Biochemist: The target is a cofilin/actin-depolymerizing factor homolog-related protein from Anaeramoeba flamelloides, possibly just one domain.

Its sequence: MTGILPTNECIEQFHEFKFSKEDRFIIYKMDEKLTQIEVEKRGTKKESFEEFYNQLPRDDCRYICYHYDFDVNGQQRSKLIFIGWIPSTSKLKNKMIYATTLLSFKNKLRGIGISLQINSPKDLNEERILERIMSKVRK

The starting minibinder: DDALIRFMKRVKRTMSPRAAKRLLMRLYREEQNVPPDASPDEDAEDGFSNGEVEDAVNLVLDFIKEL

Predicted structure:
């Protein structure tokens, strides 16, 4: 909708991340001029969900892909989660641009099964992630 | 940027909330190539399900209300 595109590196690093057994998350941000999406950082499975969560800005927006590990009927499973982190305390222009770019960016990241759109930081927690996963897995 | 804000303000001024939602749903579905009658609980595909499109549209509508 906005015409803002990810860099080639965003897509290349997503592909590596998608098949990685060692990576936990990849965080994307737009540049200051809001012209493109870039890779900000990656984290390994040594980081807990809490350590990941504490890295997220409270007054700014991000997109995240997250490898979420969970157990179903005694079997370890993993789901690739897309998170649109758009806190209500962010600048209005940034919130609007991230919100209107979210679908087109996610659509370029093939293989994502679950997405979350977070406007209040407290709404991003493992209970909500599991609930969303289980609603899709039970189908 | 400023052009997007002006567009969203025009939508707020010129359309009912229901009409704005229908327009945004159509635009997002076209951009994402999601069939309009797809079930929100269908198996994951490359791209958004119809339910995920609706969630994203509701987020945009919430921003329009704040303008």
């Amino acid at each position: 909708m906005t015409g803002i595109l990810p860099t080639n590196e965003c897509i290349e690093q997503f592909h590596e991340f998608k098949f990685s057994k060692e990576d936990r998350f990849i965080i994307y941000k737009m540049d200051e001029k809001l012209t493109q999406i870039e890779v900000e950082k990656r984290g390994t499975k040594k980081e807990s969900f809490e350590e990941f969560y504490n890295q997220l800005p409270r007054d700014d927006c991000r997109y995240i892909c997250y490898h979420y590990d969970f157990d179903v009927n005694g079997q370890q499973r993993s789901k690739l989660i897309f998170i649109g982190w758009i806190p209500s305390t962010s600048k209005l222009k940034n919130k609007m641009i991230y919100a209107t770019t979210l679908l087109s960016f996610k659509n370029k990241l093939r293989g994502i099964g679950i997405s979350l759109q977070i406007n209040s930081p407290k709404d991003l927690n493992e209970e909500r992630i599991l609930e969303r996963i289980m609603s899709k897995v039970r189908k | 940027d400023d052009a997007l804000i002006r567009f969203m303000k025009r939508v707020k001024r010129t359309m009912s909330p229901r009409a704005a939602k229908r327009l945004l749903m159509r635009l997002y579905r076209e951009e994402q190539n999601v069939p309009p009658d797809a079930s929100p609980d269908e198996d994951a595909e490359d791209g958004f399900s119809n339910g995920e499109v609706e969630d994203a549209v509701n987020l945009v509508l919430d921003f329009i209300k704040e303008l």

Where is the site?

Structural biologist: Mainly along the target's helical stretch from Leu92 to Asn107, plus its Met1, the loop around Arg110, and strand residues Ser115 and Gln117. Every structure and outcome here reflects a computed view of the interface, not a laboratory measurement.

Biochemist: What does changing the binder's aspartate 46 to glutamate do?

Structural biologist: This loop residue pairs with target Arg110 and hydrogen-bonds to Gly111's backbone. Predicted binding is essentially unchanged. The binder shifts and Glu46 gives up both interactions, suggesting they are dispensable. The start remains the template, our running best.

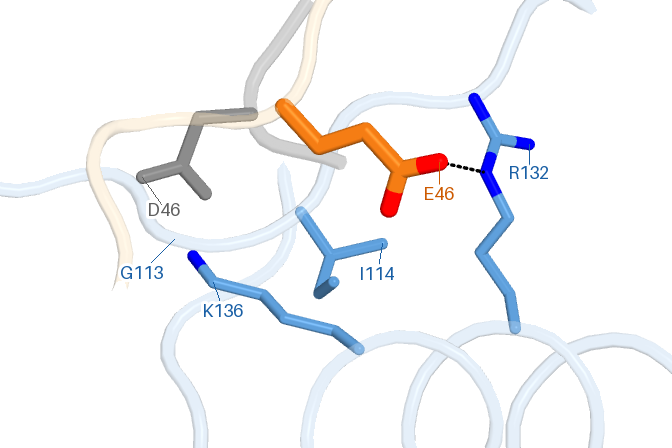
Aspartate 46 (gray) to glutamate (orange), with target Gly113, Ile114, Arg132 and Lys136 in blue. Throughout, dashed lines are the polar contacts of just the one model drawn; a bond that most other predictions lack is treated as absent in the text.

Biochemist: Tyrosine 28 to phenylalanine, with alanine 56 to asparagine?

Structural biologist: Tyr28, in helix 2, touches target Met1 and Leu103; Ala56, in helix 3, meets Leu103 and Gln117. Predicted binding is greatly improved, making this mutant the template. In a shifted pose, Phe28 rests against Met1 and Thr100, while Asn56 touches Ala99 and hydrogen-bonds to Gln117. Either shedding a hydroxyl or adding an amide could be responsible.

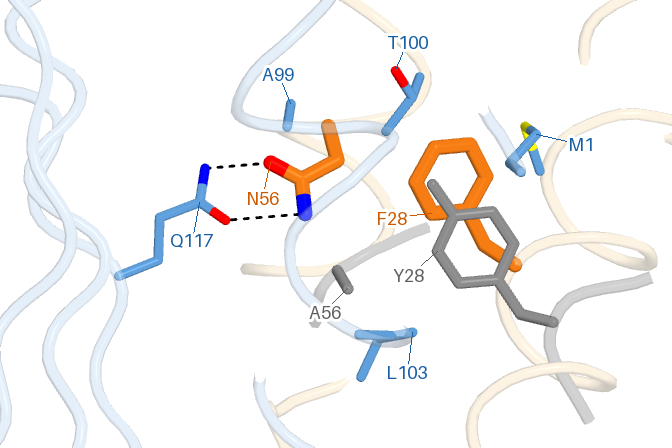
Tyrosine 28 to phenylalanine and alanine 56 to asparagine, near target Met1, Thr100 and Gln117.

Biochemist: Phenylalanine 28 to tyrosine, with glutamate 31 to lysine?

Structural biologist: Phe28 contacts target Met1 and Thr100, and its helix neighbor Glu31 contacts Leu103. The pair is computed to be unfavorable. Tyr28 moves to Leu103 and Lys31 only grazes the target, so both may suit this largely nonpolar patch less well.

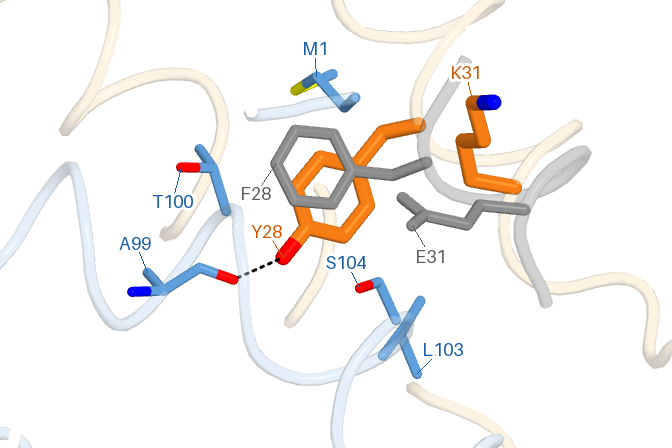
Phenylalanine 28 to tyrosine and glutamate 31 to lysine, near target Met1 and Leu103.

Biochemist: Phenylalanine 28 to alanine, with glutamine 32 to serine?

Structural biologist: The ring covers target Met1 and Thr100; Gln32, a turn along, leans on Leu103. Predicted binding is sharply reduced. No reliable pose emerges, perhaps because the smaller side chains leave gaps.

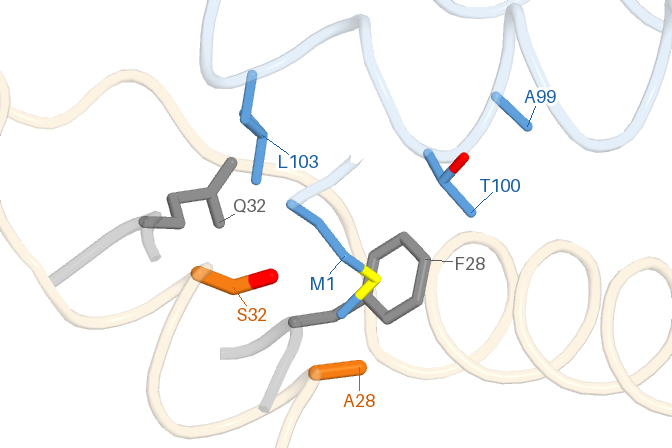
Phenylalanine 28 to alanine and glutamine 32 to serine, near target Met1, Thr100 and Leu103.

Biochemist: What about alanine 44 to aspartate?

Structural biologist: Ala44, in the loop, has no consistent partner. The edit is computed to be unfavorable. Asp44 gains a salt bridge to target Arg110, but binder Asp46 loses Lys106 and binder Phe48 loses Phe82, apparently a poor trade.

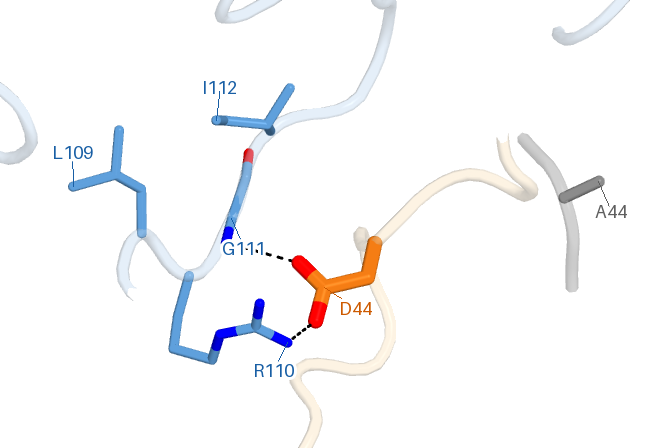
Alanine 44 to aspartate, near target Arg110 and Gly111.

Biochemist: Glutamate 31 to methionine, with aspartate 55 to serine?

Structural biologist: Glu31 lies against target Leu103, while Asp55, in helix 3, skims Gln117 and Asn119. Predicted binding is reduced. Met31 adds contact with target Met1 and Ser55 stays peripheral, so the contacts don't explain it.

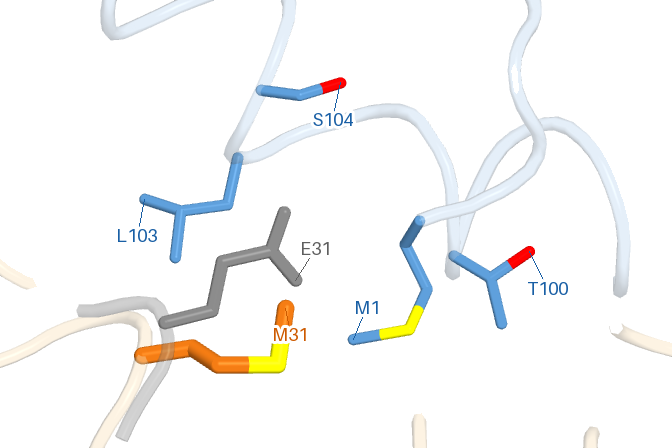
Glutamate 31 to methionine, near target Met1 and Leu103.

Biochemist: Aspartate 55 to threonine, with phenylalanine 63 to aspartate?

Structural biologist: Asp55 is marginal, but Phe63, further along helix 3, nestles against target Leu92, Lys93 and Met96. This mutant is computed to be strongly unfavorable and cannot be placed confidently. A charge on that hydrophobic surface is the likelier cause.

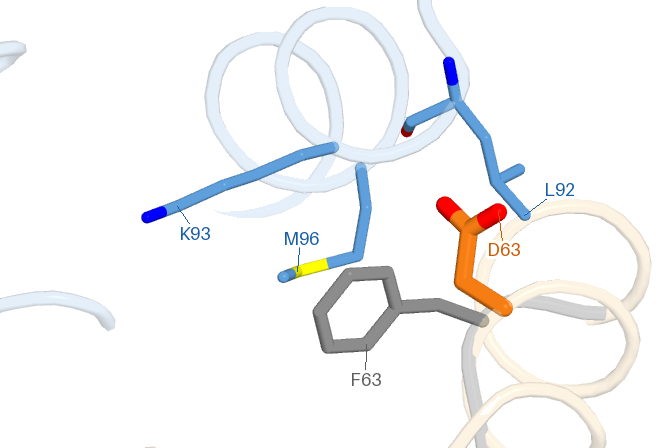
Phenylalanine 63 to aspartate, near target Leu92, Lys93 and Met96.

Biochemist: And phenylalanine 28 to valine alone?

Structural biologist: That replaces the ring on target Met1 and Thr100. Predicted binding is greatly reduced, with no dependable pose. Valine is hydrophobic but short and less comfortable in helices, so hydrophobicity alone seems insufficient.

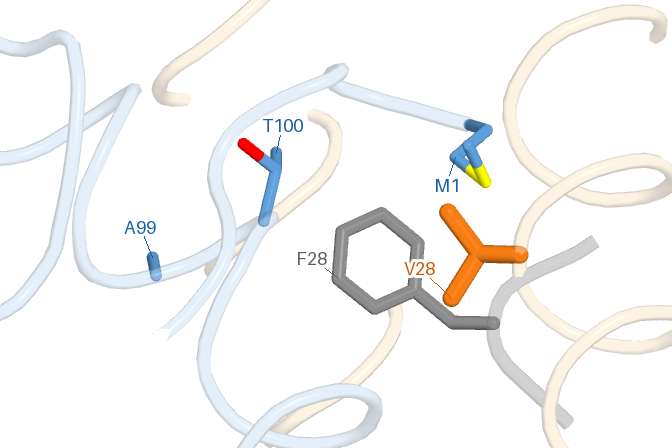
Phenylalanine 28 to valine, near target Met1, Ala99 and Thr100.

Biochemist: Glutamate 45 to proline, with valine 60 to isoleucine?

Structural biologist: Loop residue Glu45 brushes target Gly113 and Lys136; Val60, in helix 3, brushes Met96 and Thr100. Together the edits are computed to be very unfavorable. Pro45's backbone hydrogen-bonds to Lys136 and Ile60 meets Thr100, but proline may constrain the loop, or isoleucine crowd the interface.

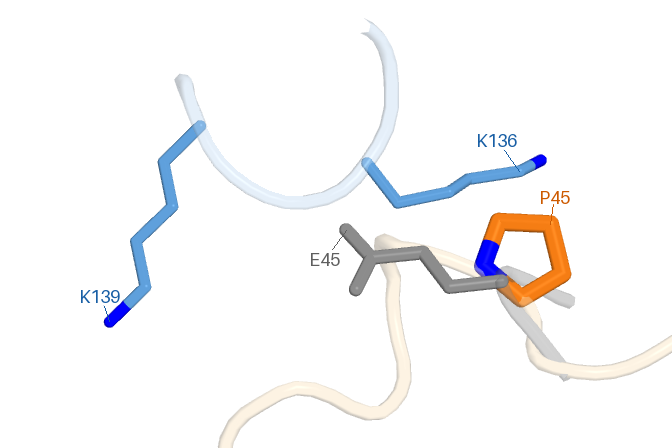
Glutamate 45 to proline, near target Lys136 and Lys139.

Biochemist: Aspartate 55 to glutamate, with valine 60 to methionine?

Structural biologist: Both originals touch the target lightly, near Gln117 and Thr100 respectively. Here predicted binding is reduced. Met60 reaches target Met1 and Thr100, and Glu55 stays marginal, while binder Asp46 and Phe48 lose Lys106. Extra bulk at 60 may disturb the fit elsewhere.

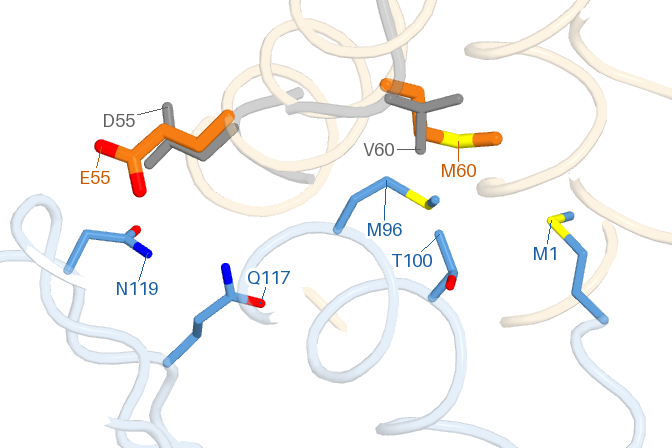
Aspartate 55 to glutamate and valine 60 to methionine, near target Met1, Thr100 and Asn119.

Biochemist: Phenylalanine 28 to tyrosine, with aspartate 46 to threonine?

Structural biologist: Phe28 sits on target Met1 and Thr100; in this template Asp46 pairs with Lys106 and hydrogen-bonds to Ser115. Predicted binding is severely reduced, leaving the pose uncertain. The added hydroxyl and lost charge may compound each other.

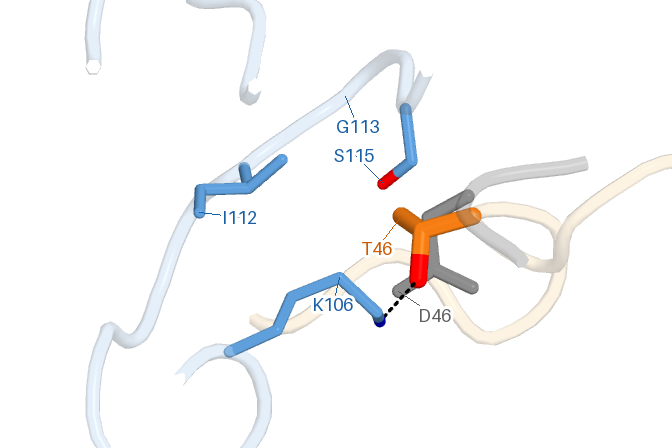
Aspartate 46 to threonine, near target Lys106 and Ser115.

Biochemist: Aspartate 46 to methionine, with glutamate 66 to tyrosine?

Structural biologist: Asp46 has that bridge to target Lys106, and Glu66, ending helix 3, touches Leu92. The combination is computed to be unfavorable. Met46 finds Ile114, Arg132 and Lys136, while Tyr66 hardly reaches Leu92. The new packing may not repay removing acids beside a lysine-rich surface.

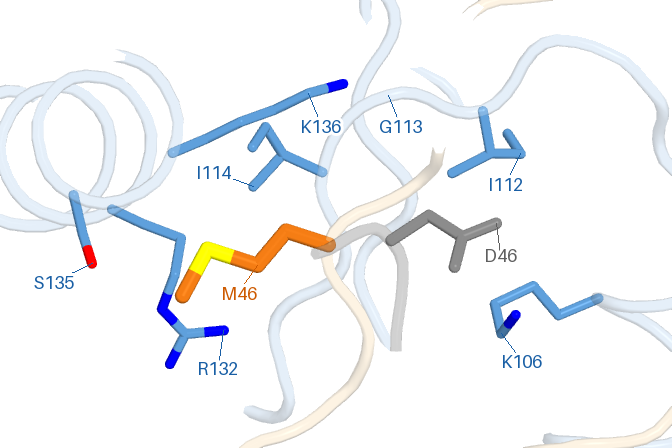
Aspartate 46 to methionine, near target Lys106, Ile114, Arg132 and Lys136.

Biochemist: Phenylalanine 48 to valine, with aspartate 55 to asparagine?

Structural biologist: From the loop, Phe48 tucks among target residues including Phe82, Leu102, Leu103 and Leu116; Asp55 skims Gln117. Predicted binding is reduced. Neither replacement keeps a steady contact, and binder Glu52 loses Gln117 and Arg132. The vacated pocket probably matters.

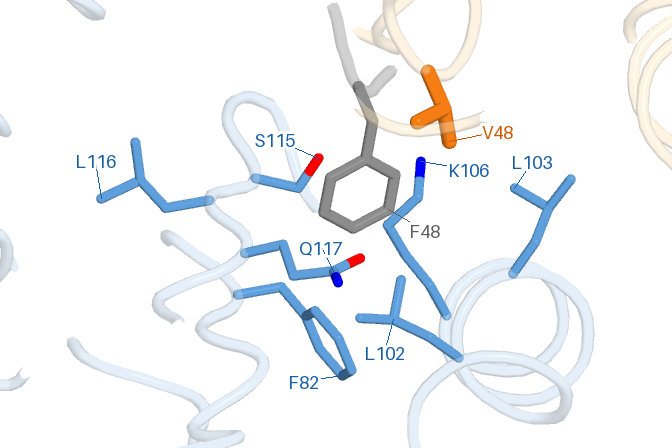
Phenylalanine 48 to valine, near target Phe82, Leu102 and Leu116.

Biochemist: Phenylalanine 28 to tyrosine, with glutamate 31 to glutamine?

Structural biologist: The originals cover target Met1, Thr100 and Leu103. This pairing is computed to be unfavorable. Both replacements settle on Leu103, with the ring again leaving Met1 and Thr100. That implicates the hydroxyl without isolating it.

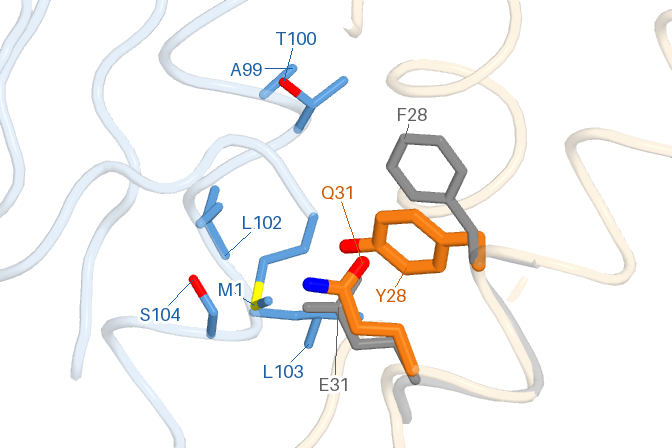
Phenylalanine 28 to tyrosine and glutamate 31 to glutamine, near target Met1, Thr100 and Leu103.

Biochemist: Phenylalanine 48 to valine by itself?

Structural biologist: Phe48 fills that pocket between the target's helix and strand. Without it, predicted binding is reduced. Val48 finds no lasting partner, presumably being too short in this pose.

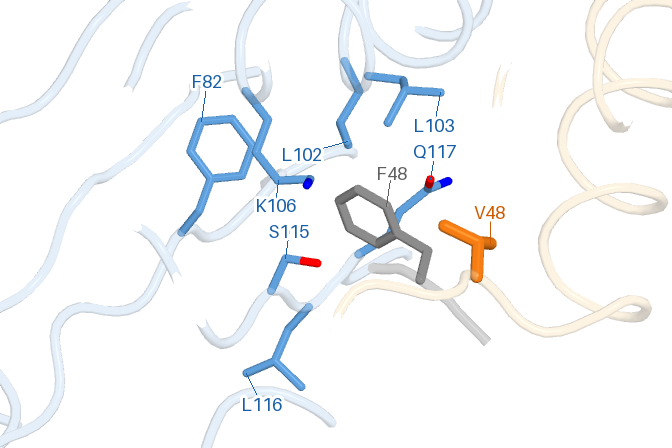
Phenylalanine 48 to valine, near target Phe82, Leu103 and Lys106.

Biochemist: What about phenylalanine 63 to leucine?

Structural biologist: Phe63 contacts target Leu92, Lys93 and Met96. Predicted binding is greatly improved, and this becomes the template. Leu63 fits against Leu92, Lys95 and Met96, and the binder shifts: in its first helix, Asp2 pairs with target Lys93, and Leu4 gains Ile97 and Thr100. The smaller side chain may allow closer seating, although binder Phe48 loses Phe82.

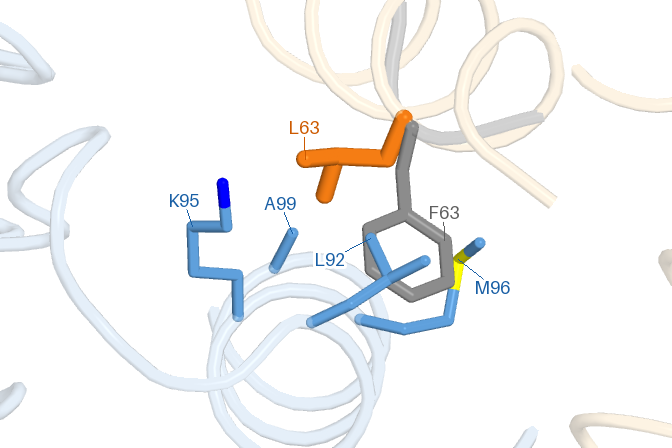
Phenylalanine 63 to leucine, near target Leu92, Lys95 and Met96.

Biochemist: Glutamate 31 to phenylalanine, with leucine 63 to tryptophan?

Structural biologist: Glu31 now hydrogen-bonds to target Met1's backbone, and Leu63 occupies the patch by Met96. These edits are computed to be highly unfavorable. No convincing pose remains; tryptophan may be too large, and phenylalanine's side chain cannot make that hydrogen bond.

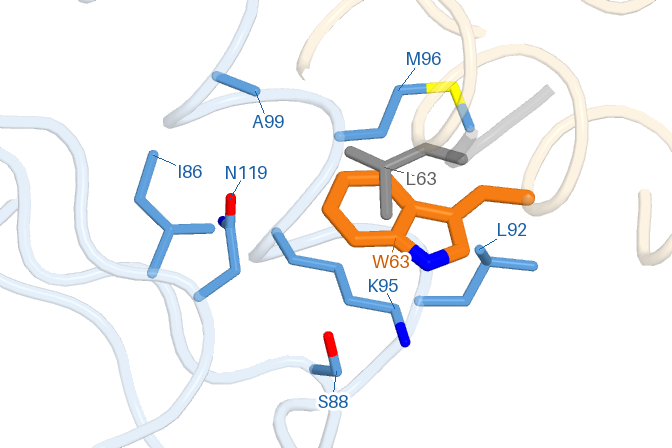
Leucine 63 to tryptophan, near target Leu92, Lys95 and Met96.

Biochemist: Glutamine 32 to asparagine, with phenylalanine 48 to valine?

Structural biologist: Here Gln32 merely grazes target Asn107, while Phe48 lies on Leu103, Lys106 and Asn107. Predicted binding is improved, and both edits enter the template. Asn32 touches Leu103 and hydrogen-bonds to Ser104's backbone; Val48 contacts Leu103 and Asn107. Valine may be tolerable now that the ring has left its pocket, or Asn32 may outweigh its cost.

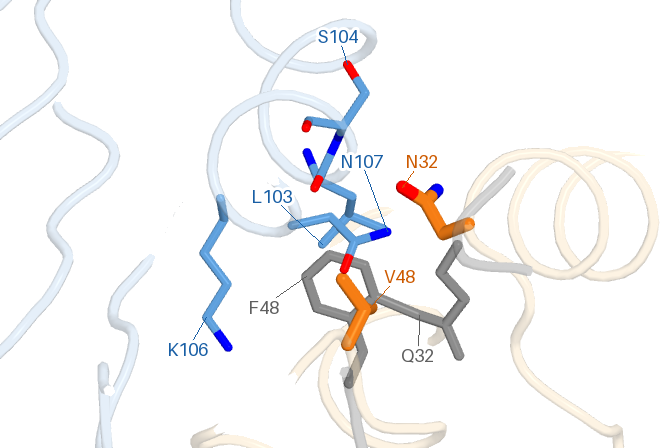
Glutamine 32 to asparagine and phenylalanine 48 to valine, near target Leu103, Ser104 and Asn107.

Biochemist: Glutamate 31 to methionine, with glutamate 52 to aspartate?

Structural biologist: Glu31 holds target Met1; Glu52, in helix 3, engages Lys106 and Ser115. Predicted binding is about unchanged, so the template stays. Asp52 keeps those partners and adds Arg132 and Gln117, while Met31 touches Met1 without the hydrogen bond. Gains and losses may cancel.

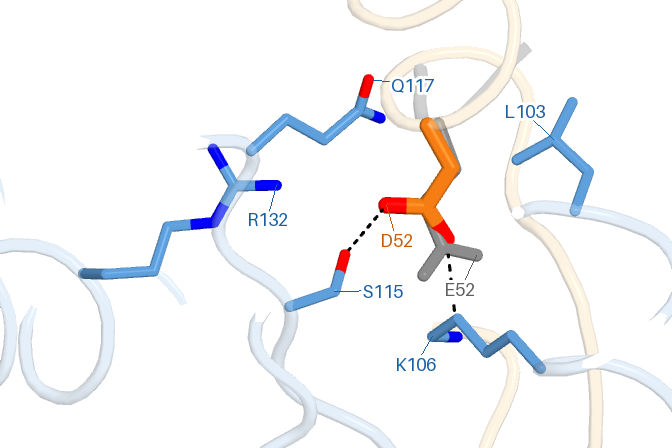
Glutamate 52 to aspartate, near target Lys106, Ser115 and Arg132.

Biochemist: Which design is best overall?

Structural biologist: The current template, carrying Phe28, Asn32, Val48, Asn56 and Leu63. Its interface is confidently modelled, and predicted binding is greatly improved over the start.

Its sequence: DDALIRFMKRVKRTMSPRAAKRLLMRLFREENNVPPDASPDEDAEDGVSNGEVEDNVNLVLDLIKEL

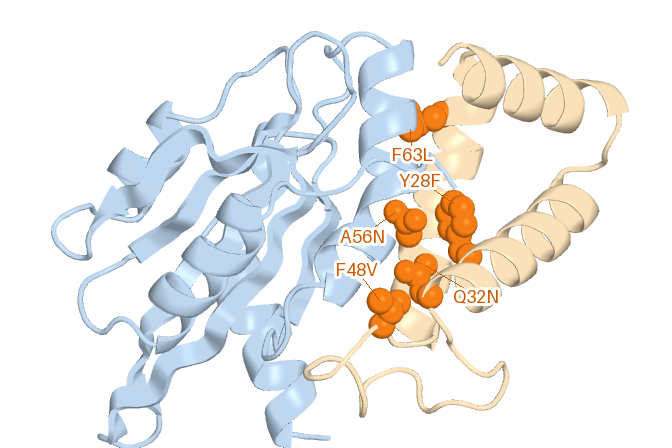
The final complex, target pale blue and binder pale orange, with side chains differing from the start as orange spheres.

Biochemist: So what does this target want from a binder?

Structural biologist: The predictions favor closely fitted hydrophobic side chains: phenylalanine at binder position 28 against target Met1 and Thr100, leucine at 63 against Leu92 and Met96, and support from binder Leu4, Ile5 and Val60. Around these they favor polar partners: asparagines at 32 and 56 for target Ser104 and Gln117, though neither edit appears alone, and an acid at 52 for Lys106. Position 48 depends on the pose, with phenylalanine preferred while it reaches the target's Phe82 pocket and valine acceptable in the final arrangement.

They disfavor small side chains at 28, and probably tyrosine. From paired edits, they also caution against negative charge or great bulk at 63, larger residues at 60, proline at 45, and losing the acid at 46.